# Designing a minibinder for a DUF1697 protein

The target is a DUF1697 domain-containing protein from the Terrabacteria group, possibly just one domain of it.

Target sequence: MEFIALLRGVTPVGKNRIPKMSYLAEILETAEMKQVRTYIQSGNVLLTTEMSKQETRKKIHDIIKEKIGADLSVIIKTKSELEVAITENPFDETYDYSRIHLVFTNDEMNQEKIAIIKNMTFQMEEFYQGSQCLYIYLPREAPKKKLNTNFLEKKLGIVATMRKMSVVEKLSGMVGE

Starting minibinder: GTAYERMKLEFLAVMILSDTGPNYKEYQKAFFALVDEVRKEKSLEDIEKENVKIAKENVHDVLDVEDLLKEYEKSVQ

Backbone model:
Amino acid sequence: MEFIALLRGVTPVGKNRIPKMSYLAEILETAEMKQVRTYIQSGNVLLTTEMSKQETRKKIHDIIKEKIGADLSVIIKTKSELEVAITENPFDETYDYSRIHLVFTNDEMNQEKIAIIKNMTFQMEEFYQGSQCLYIYLPREAPKKKLNTNFLEKKLGIVATMRKMSVVEKLSGMVGE
Amino acid sequence: GTAYERMKLEFLAVMILSDTGPNYKEYQKAFFALVDEVRKEKSLEDIEKENVKIAKENVHDVLDVEDLLKEYEKSVQ
């Protein structure tokens, strides 16, 4: 099974630093994962495994903590799930493509909490729910950046990570190469 | 390291997290403080030039650099 793992909150400084993406790929290949590739420094990992999503999520988290020391949440998706996320994009060509963001989680969404967010006032920011992710439009001229990862995690009671649409499209295209 | 070297690391953290990432404001604040220190010896134009170079080398949107430095300029008014 081919998976895409999205690491939450990787930075080049402090506790959640990953020193080299090539080392990350190396240690994952010792842990029942094959054809491991990484894309950019935000922690995007492509892999093949016989493990389930939940087993893969836990194995990645545990080996990173053991071998690197970082304590990073891991969100697991398939190519099909990313393709649906791309296709369901609610923003047409009038939007700035570079400011379209997708929010991924392993968790189920509480619809009452989603409704609370939908009823909030945002200056120029837009929020939509898709079948595979949430969508955030954050125009460069927005005076406040309220729709961020910490806000959404707190309001929805989930663990989540956010990626630009361009990154999601790149990752989807890389699967199966 | 130097304030300049530290500024480059904090800049990269800000770019990786983007303005939607967890704890972004803490990293942004640290970066702005280092820009203030580096500006004692280097122009903001030179700092922007280096930050654009780092963004390109790490596959980050160059327009995000411009937005970040506009926010810096607002913070020092």

All structures and binding changes here are computed predictions, not laboratory observations.

Step 1. Ala13Phe + Ile16Val is expected to be a much weaker binder than the starting design. In the binder's first helix, Ala13 rests against target Pro12, and Ile16 against Pro12, Gln41 and Ser42. The variant has no reliable pose. Phenylalanine may crowd the site, or the shorter valine may leave a gap. The starting sequence remains the working design.

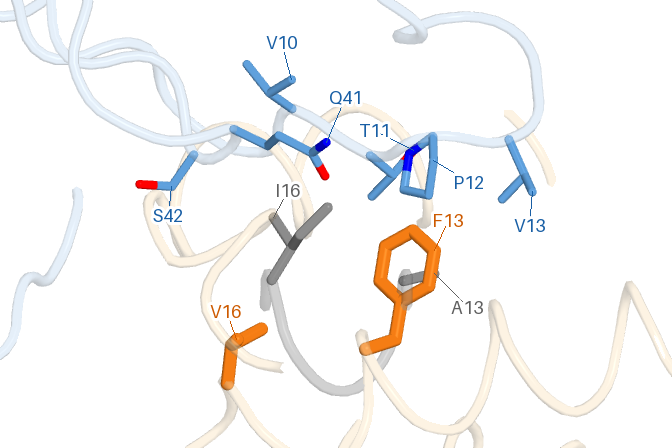
Ala13Phe + Ile16Val overlaid on the earlier pose near target Pro12, Gln41 and Ser42, with old side chains gray, new ones orange and target residues blue. Throughout, dashed lines are the polar contacts of just the one model drawn; a bond that most other predictions lack is treated as absent in the text.

Step 2. With Gly21Ile + Asp64Glu, predicted affinity falls sharply. Binder Gly21 sits in a loop that grazes target Thr149 and Asn150, while Asp64, in helix 4, forms salt bridges with target Arg99, Arg140 and Lys164. The new complex is too uncertain to read. Isoleucine could strain the loop, and glutamate keeps the charge but may carry it too far. Neither is kept.

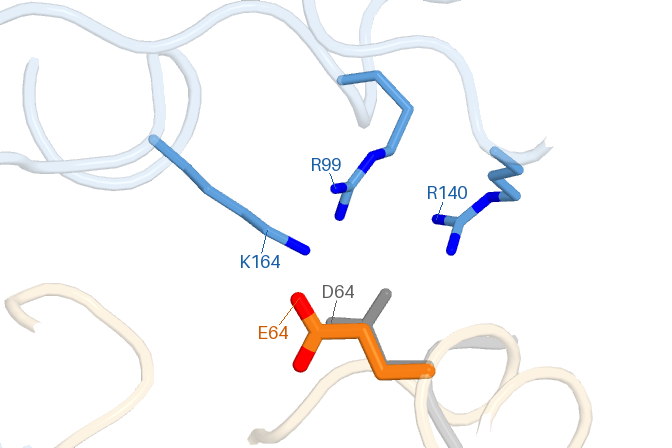
Asp64Glu overlaid on the earlier pose beside target Arg99, Arg140 and Lys164.

Step 3. Predicted affinity decreases with Leu9Tyr + Leu17Ile. These helix 1 leucines lie against target Val13 and Thr11, respectively. A larger ring or a differently branched side chain could spoil that fit, but the model cannot place the variant with confidence. Both leucines stay.

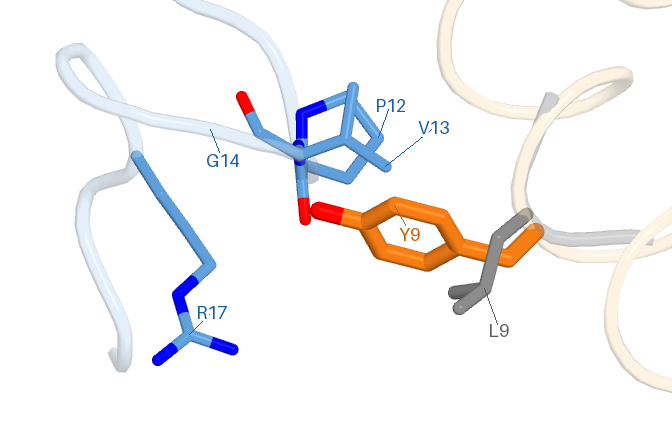
Leu9Tyr overlaid on the earlier pose near target Pro12 and Val13.

Step 4. Ile16Trp + Asp19Asn brings a large drop in predicted affinity. Tryptophan is far bulkier than the isoleucine fitted against target Pro12, Gln41 and Ser42, and asparagine lacks the charge that pairs binder Asp19 with target Arg99. With no dependable pose, the blame cannot be divided. The pair is discarded.

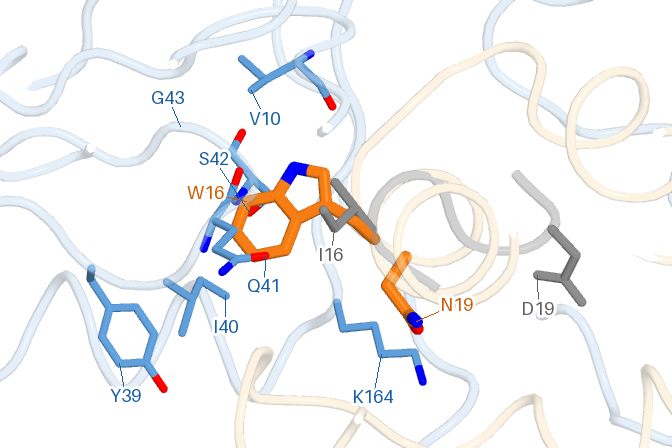
Ile16Trp + Asp19Asn overlaid on the earlier pose near target Gln41, Ser42 and Lys164.

Step 5. The Leu9Tyr + Tyr27Arg variant is expected to be a far weaker binder. Binder Tyr27, in helix 2, leans on target Thr11 and Val13, and a long, charged arginine may suit that patch poorly. Predicted binding is worse than with Leu9Tyr's previous partner, though the docking is again uncertain. The working design stands.

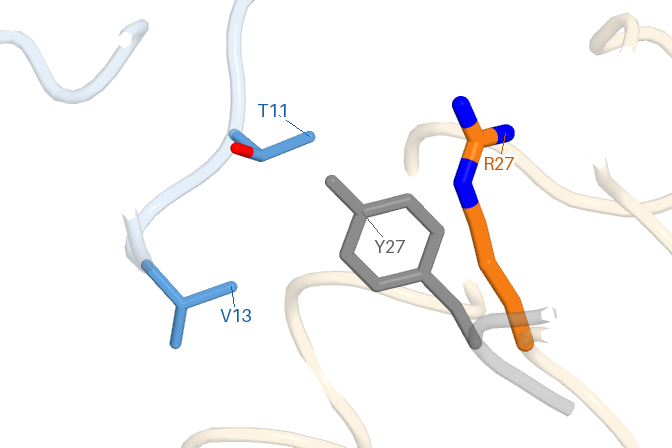
Tyr27Arg overlaid on the earlier pose beside target Thr11 and Val13.

Step 6. Asp36Asn makes predicted affinity fall steeply. Binder Asp36, in helix 2, has no lasting contact with the target, and the variant yields no trustworthy pose. The contacts do not explain this result, and the substitution is dropped.

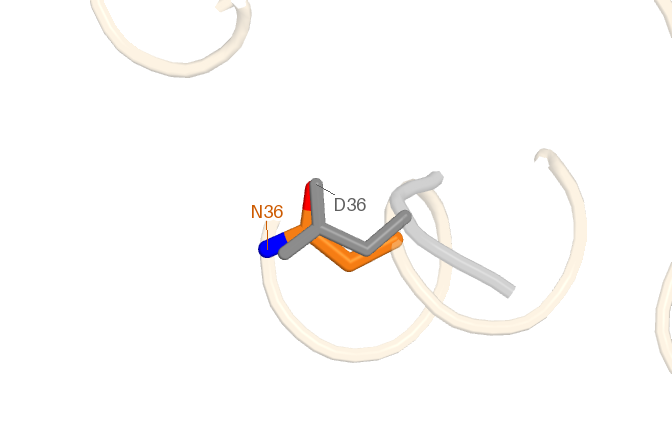
Asp36Asn overlaid on the earlier pose, with no target residue close enough to draw.

Step 7. For Val59Glu + Glu66Ile, predicted affinity rises. In a binder loop, Val59 lay against target Ile40; the longer, polar Glu59 accepts a hydrogen bond from target Tyr39. Binder Asp19 also gains contact with target Lys145. Position 66, in helix 4, makes no steady contact either way, so the new hydrogen bond is the likelier cause, though it is not tested alone. Both substitutions enter the working design.

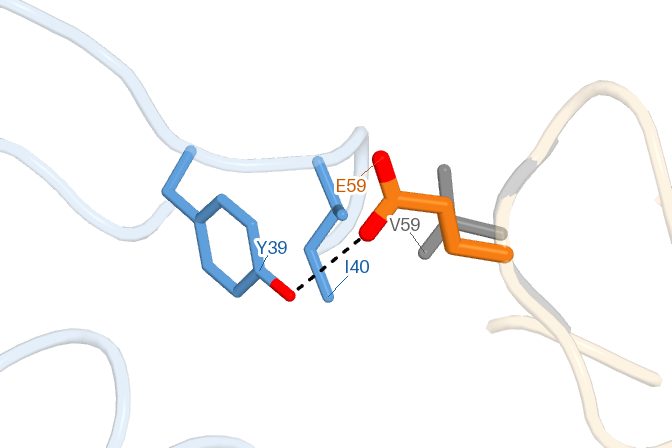
Val59Glu beside target Tyr39 and Ile40.

Step 8. Predicted affinity decreases greatly with Asp61Lys. The binder's loop residue Asp61 forms a salt bridge with target Arg140, and lysine puts a positive charge in its place. No credible pose emerges, but repulsion is a natural inference from this lone substitution. Asp61 stays.

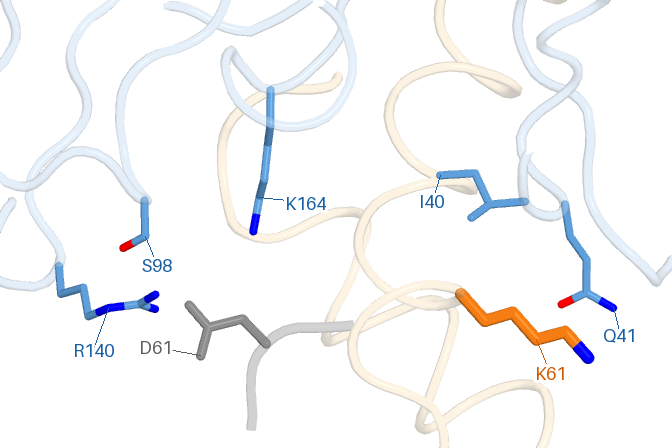
Asp61Lys overlaid on the earlier pose near target Arg140 and Lys164.

Step 9. Pro22Glu + Tyr27His is expected to be a stronger binder. Binder Pro22 sat against target Arg8 and Thr149; Glu22 still touches Arg8 and adds a salt bridge to it, while neighboring Gly21 gains a backbone-to-backbone hydrogen bond with Thr149. The smaller His27 only brushes target Thr11 and Val13. Binder Ala13 loses contact with Thr11, and Asp19 loses both Lys145 and its salt bridge to Arg99. The loop's new polar contacts may outweigh these losses, and both substitutions are carried forward.

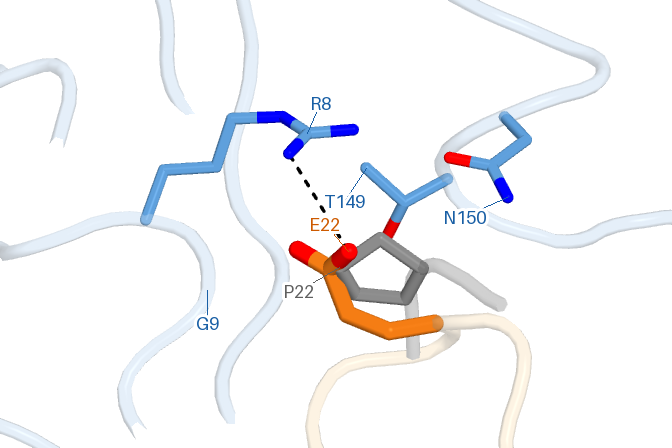
Pro22Glu near target Arg8, Gly9, Thr149 and Asn150.

Step 10. Ser18Gln increases predicted affinity. Ser18, in the binder's first helix, had no steady target contact, and the longer glutamine only just reaches target Met162. Binder Leu12 now meets target Gln41, while Glu22 stops resting against Arg8. With so little direct contact, the benefit may come from how the helix sits, since glutamine favors helices more than serine does. Gln18 joins the working design.

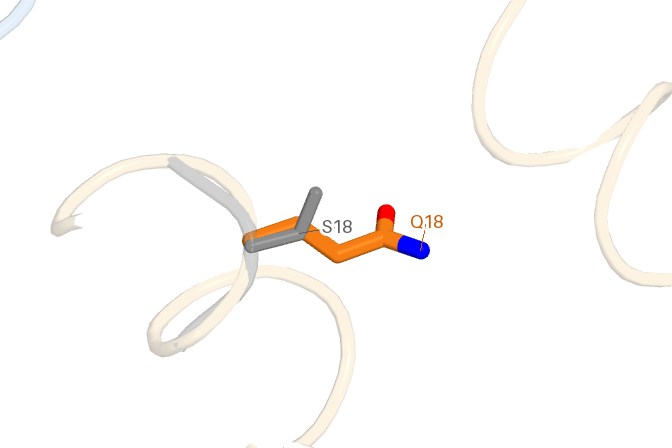
Ser18Gln, with no target residue near enough to be shown.

Step 11. With Ala30Glu + Glu71Ala, predicted affinity is about the same. The substitutions add a negative charge to binder helix 2 and remove one from helix 4, and neither position holds a target contact before or after. They are not kept.

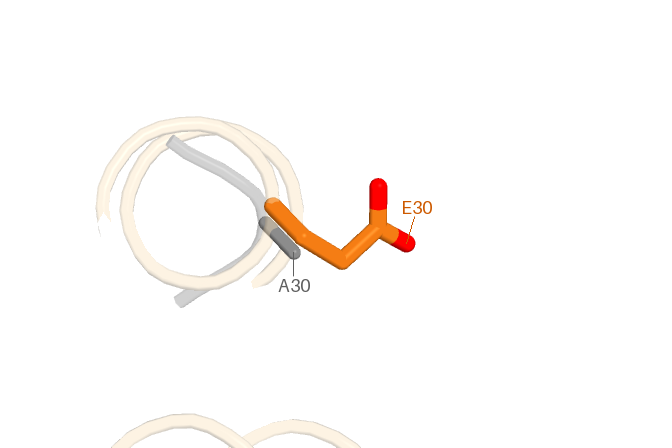
Ala30Glu, with no target residue within drawing range.

Step 12. Predicted affinity falls with Glu10Asn + Gly21Ala. In helix 1, binder Glu10 lay against target Val13, which the shorter asparagine hardly reaches. Ala21 touches target Asn148 but lacks glycine's backbone hydrogen bond to Thr149. Hydrogen bonds from binder Glu22 to target Gly9 and from binder Asn23 to target Asn150 also vanish. Together with step 2, this suggests the loop needs glycine's backbone freedom, although neither step changes it alone. The working design is unchanged.

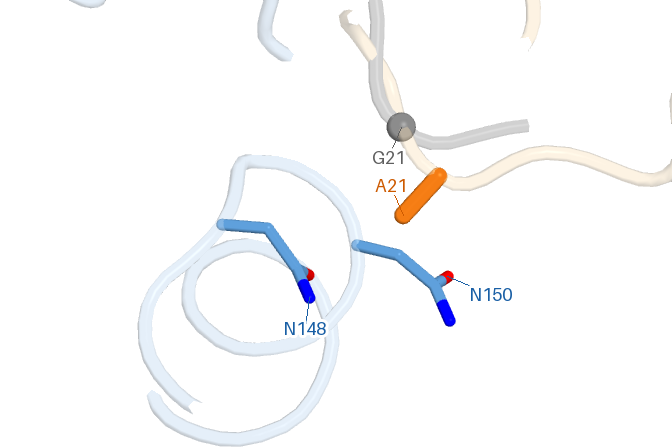
Gly21Ala near target Asn148 and Asn150, with the old binder overlaid on the new pose.

Step 13. Ala30Glu + Glu73Lys leaves predicted affinity essentially level. Binder position 30 again makes no steady target contact, and neither does position 73 in helix 4, despite its reversed charge. The pair is set aside.

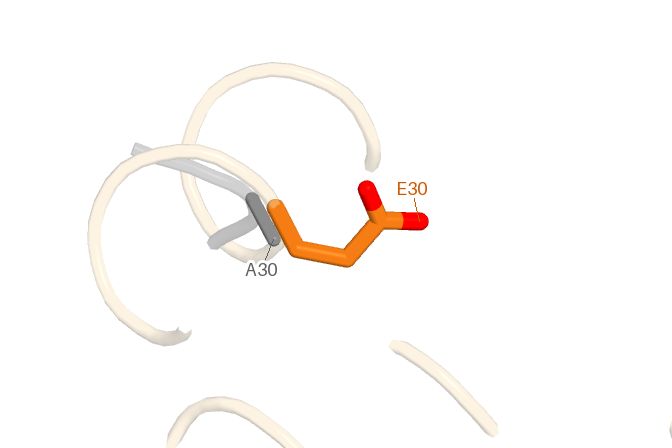
Ala30Glu, shown without target residues because none is close.

Step 14. Asp36Asn, now made on the working design, is expected to bind about as well as its parent. Neither side chain engages the target. The steep predicted loss in step 6 therefore seems to depend on the earlier sequence or on uncertain modelling, rather than on a general need for aspartate here. Asp36 is retained.

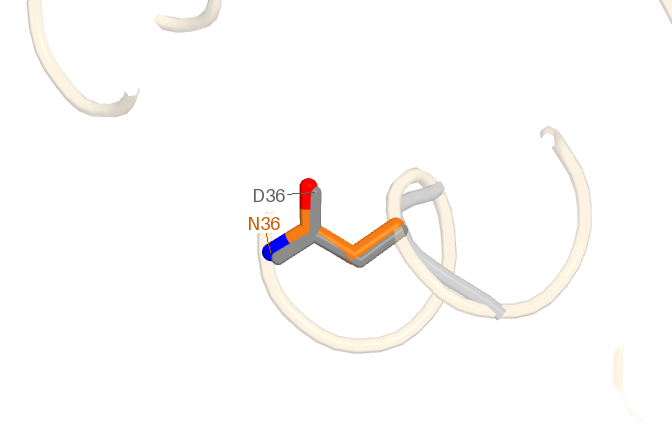
Asp36Asn, with no target residue nearby to draw.

Step 15. Predicted affinity holds steady with Glu41Asp. This shortens an acidic side chain in binder helix 2 that has no persistent target contact in either form. It is not adopted.

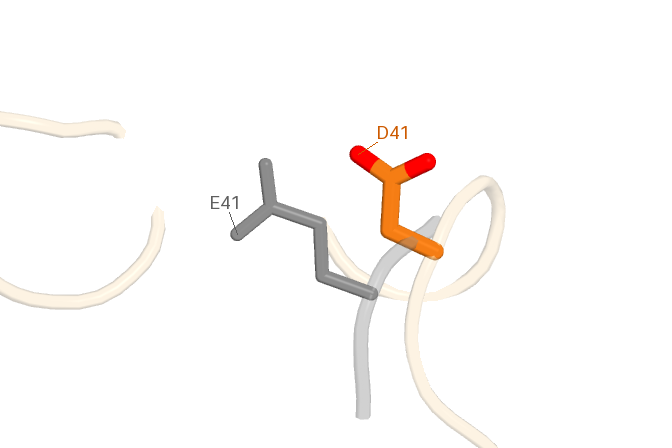
Glu41Asp, with no target residue close enough to appear.

Step 16. Glu73Lys alone makes no appreciable difference to predicted affinity, and this helix 4 position still has no steady target contact. Compared with step 8, it suggests that the cost of reversing a binder charge depends on whether that charge has a partner on the target. Glu73 stays.

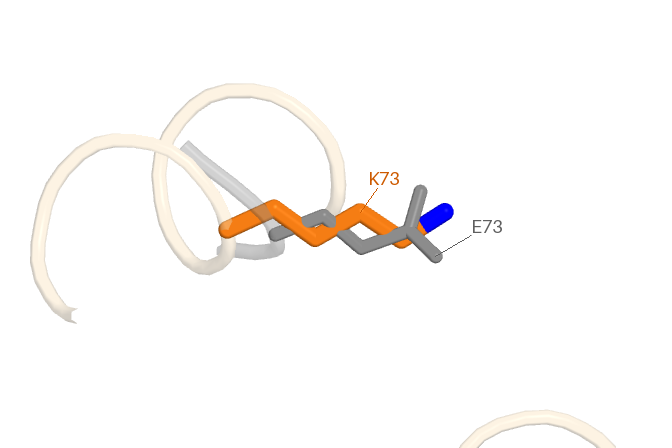
Glu73Lys, with no target residue in range to show.

The best design carries Ser18Gln + Pro22Glu + Tyr27His + Val59Glu + Glu66Ile. It has a confidently modelled interface and is expected to be a much stronger binder than the start.

Final sequence: GTAYERMKLEFLAVMILQDTGENYKEHQKAFFALVDEVRKEKSLEDIEKENVKIAKENEHDVLDVIDLLKEYEKSVQ

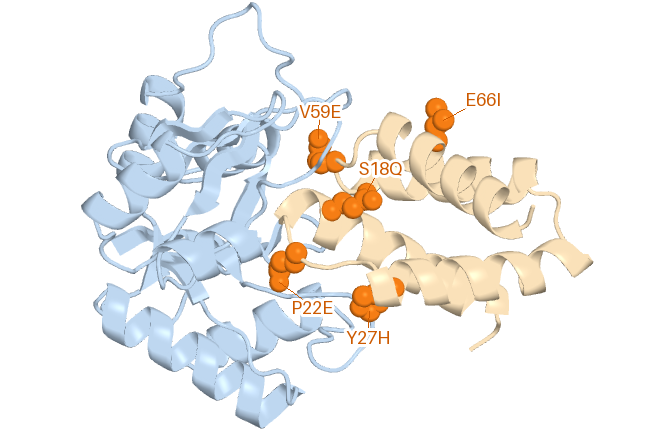
The final complex, with the target pale blue, the binder pale orange and side chains that differ from the start as orange spheres.

For this target, the predictions favor acidic side chains facing its basic patch. In the final model, binder Asp61, Asp64 and Asp67 pair with target Arg140, which Leu63 also lies against. Asp64 reaches target Arg99 too, and Asp19 pairs with Lys164. Nearby, a glutamate at binder position 59 offers both a hydrogen bond to target Tyr39 and contact with Ile40.

Along helix 1, they favor small to medium nonpolar side chains. Binder Leu12, Ala13, Ile16 and Leu17 cover target Thr11, Pro12, Gln41 and Ser42, while Glu10 and helix 2's His27 touch Val13. Glutamine is preferred to serine at binder position 18, perhaps indirectly.

At the end of that helix, backbone shape appears to matter. Binder Thr20 and Gly21 hydrogen-bond to target Thr149, and Asn23 to Asn150. Glu22 bonds to the backbone of target Gly9, its earlier salt bridge with Arg8 no longer evident.

The clearest thing to avoid is a positive charge at binder position 61. Aromatic bulk at 9, 13 or 16, arginine at 27, a longer acid at 64 and replacements for Gly21 also look unfavorable, though each was tested only alongside another substitution. The changes tried at 30, 36, 41, 71 and 73 offer no predicted gain.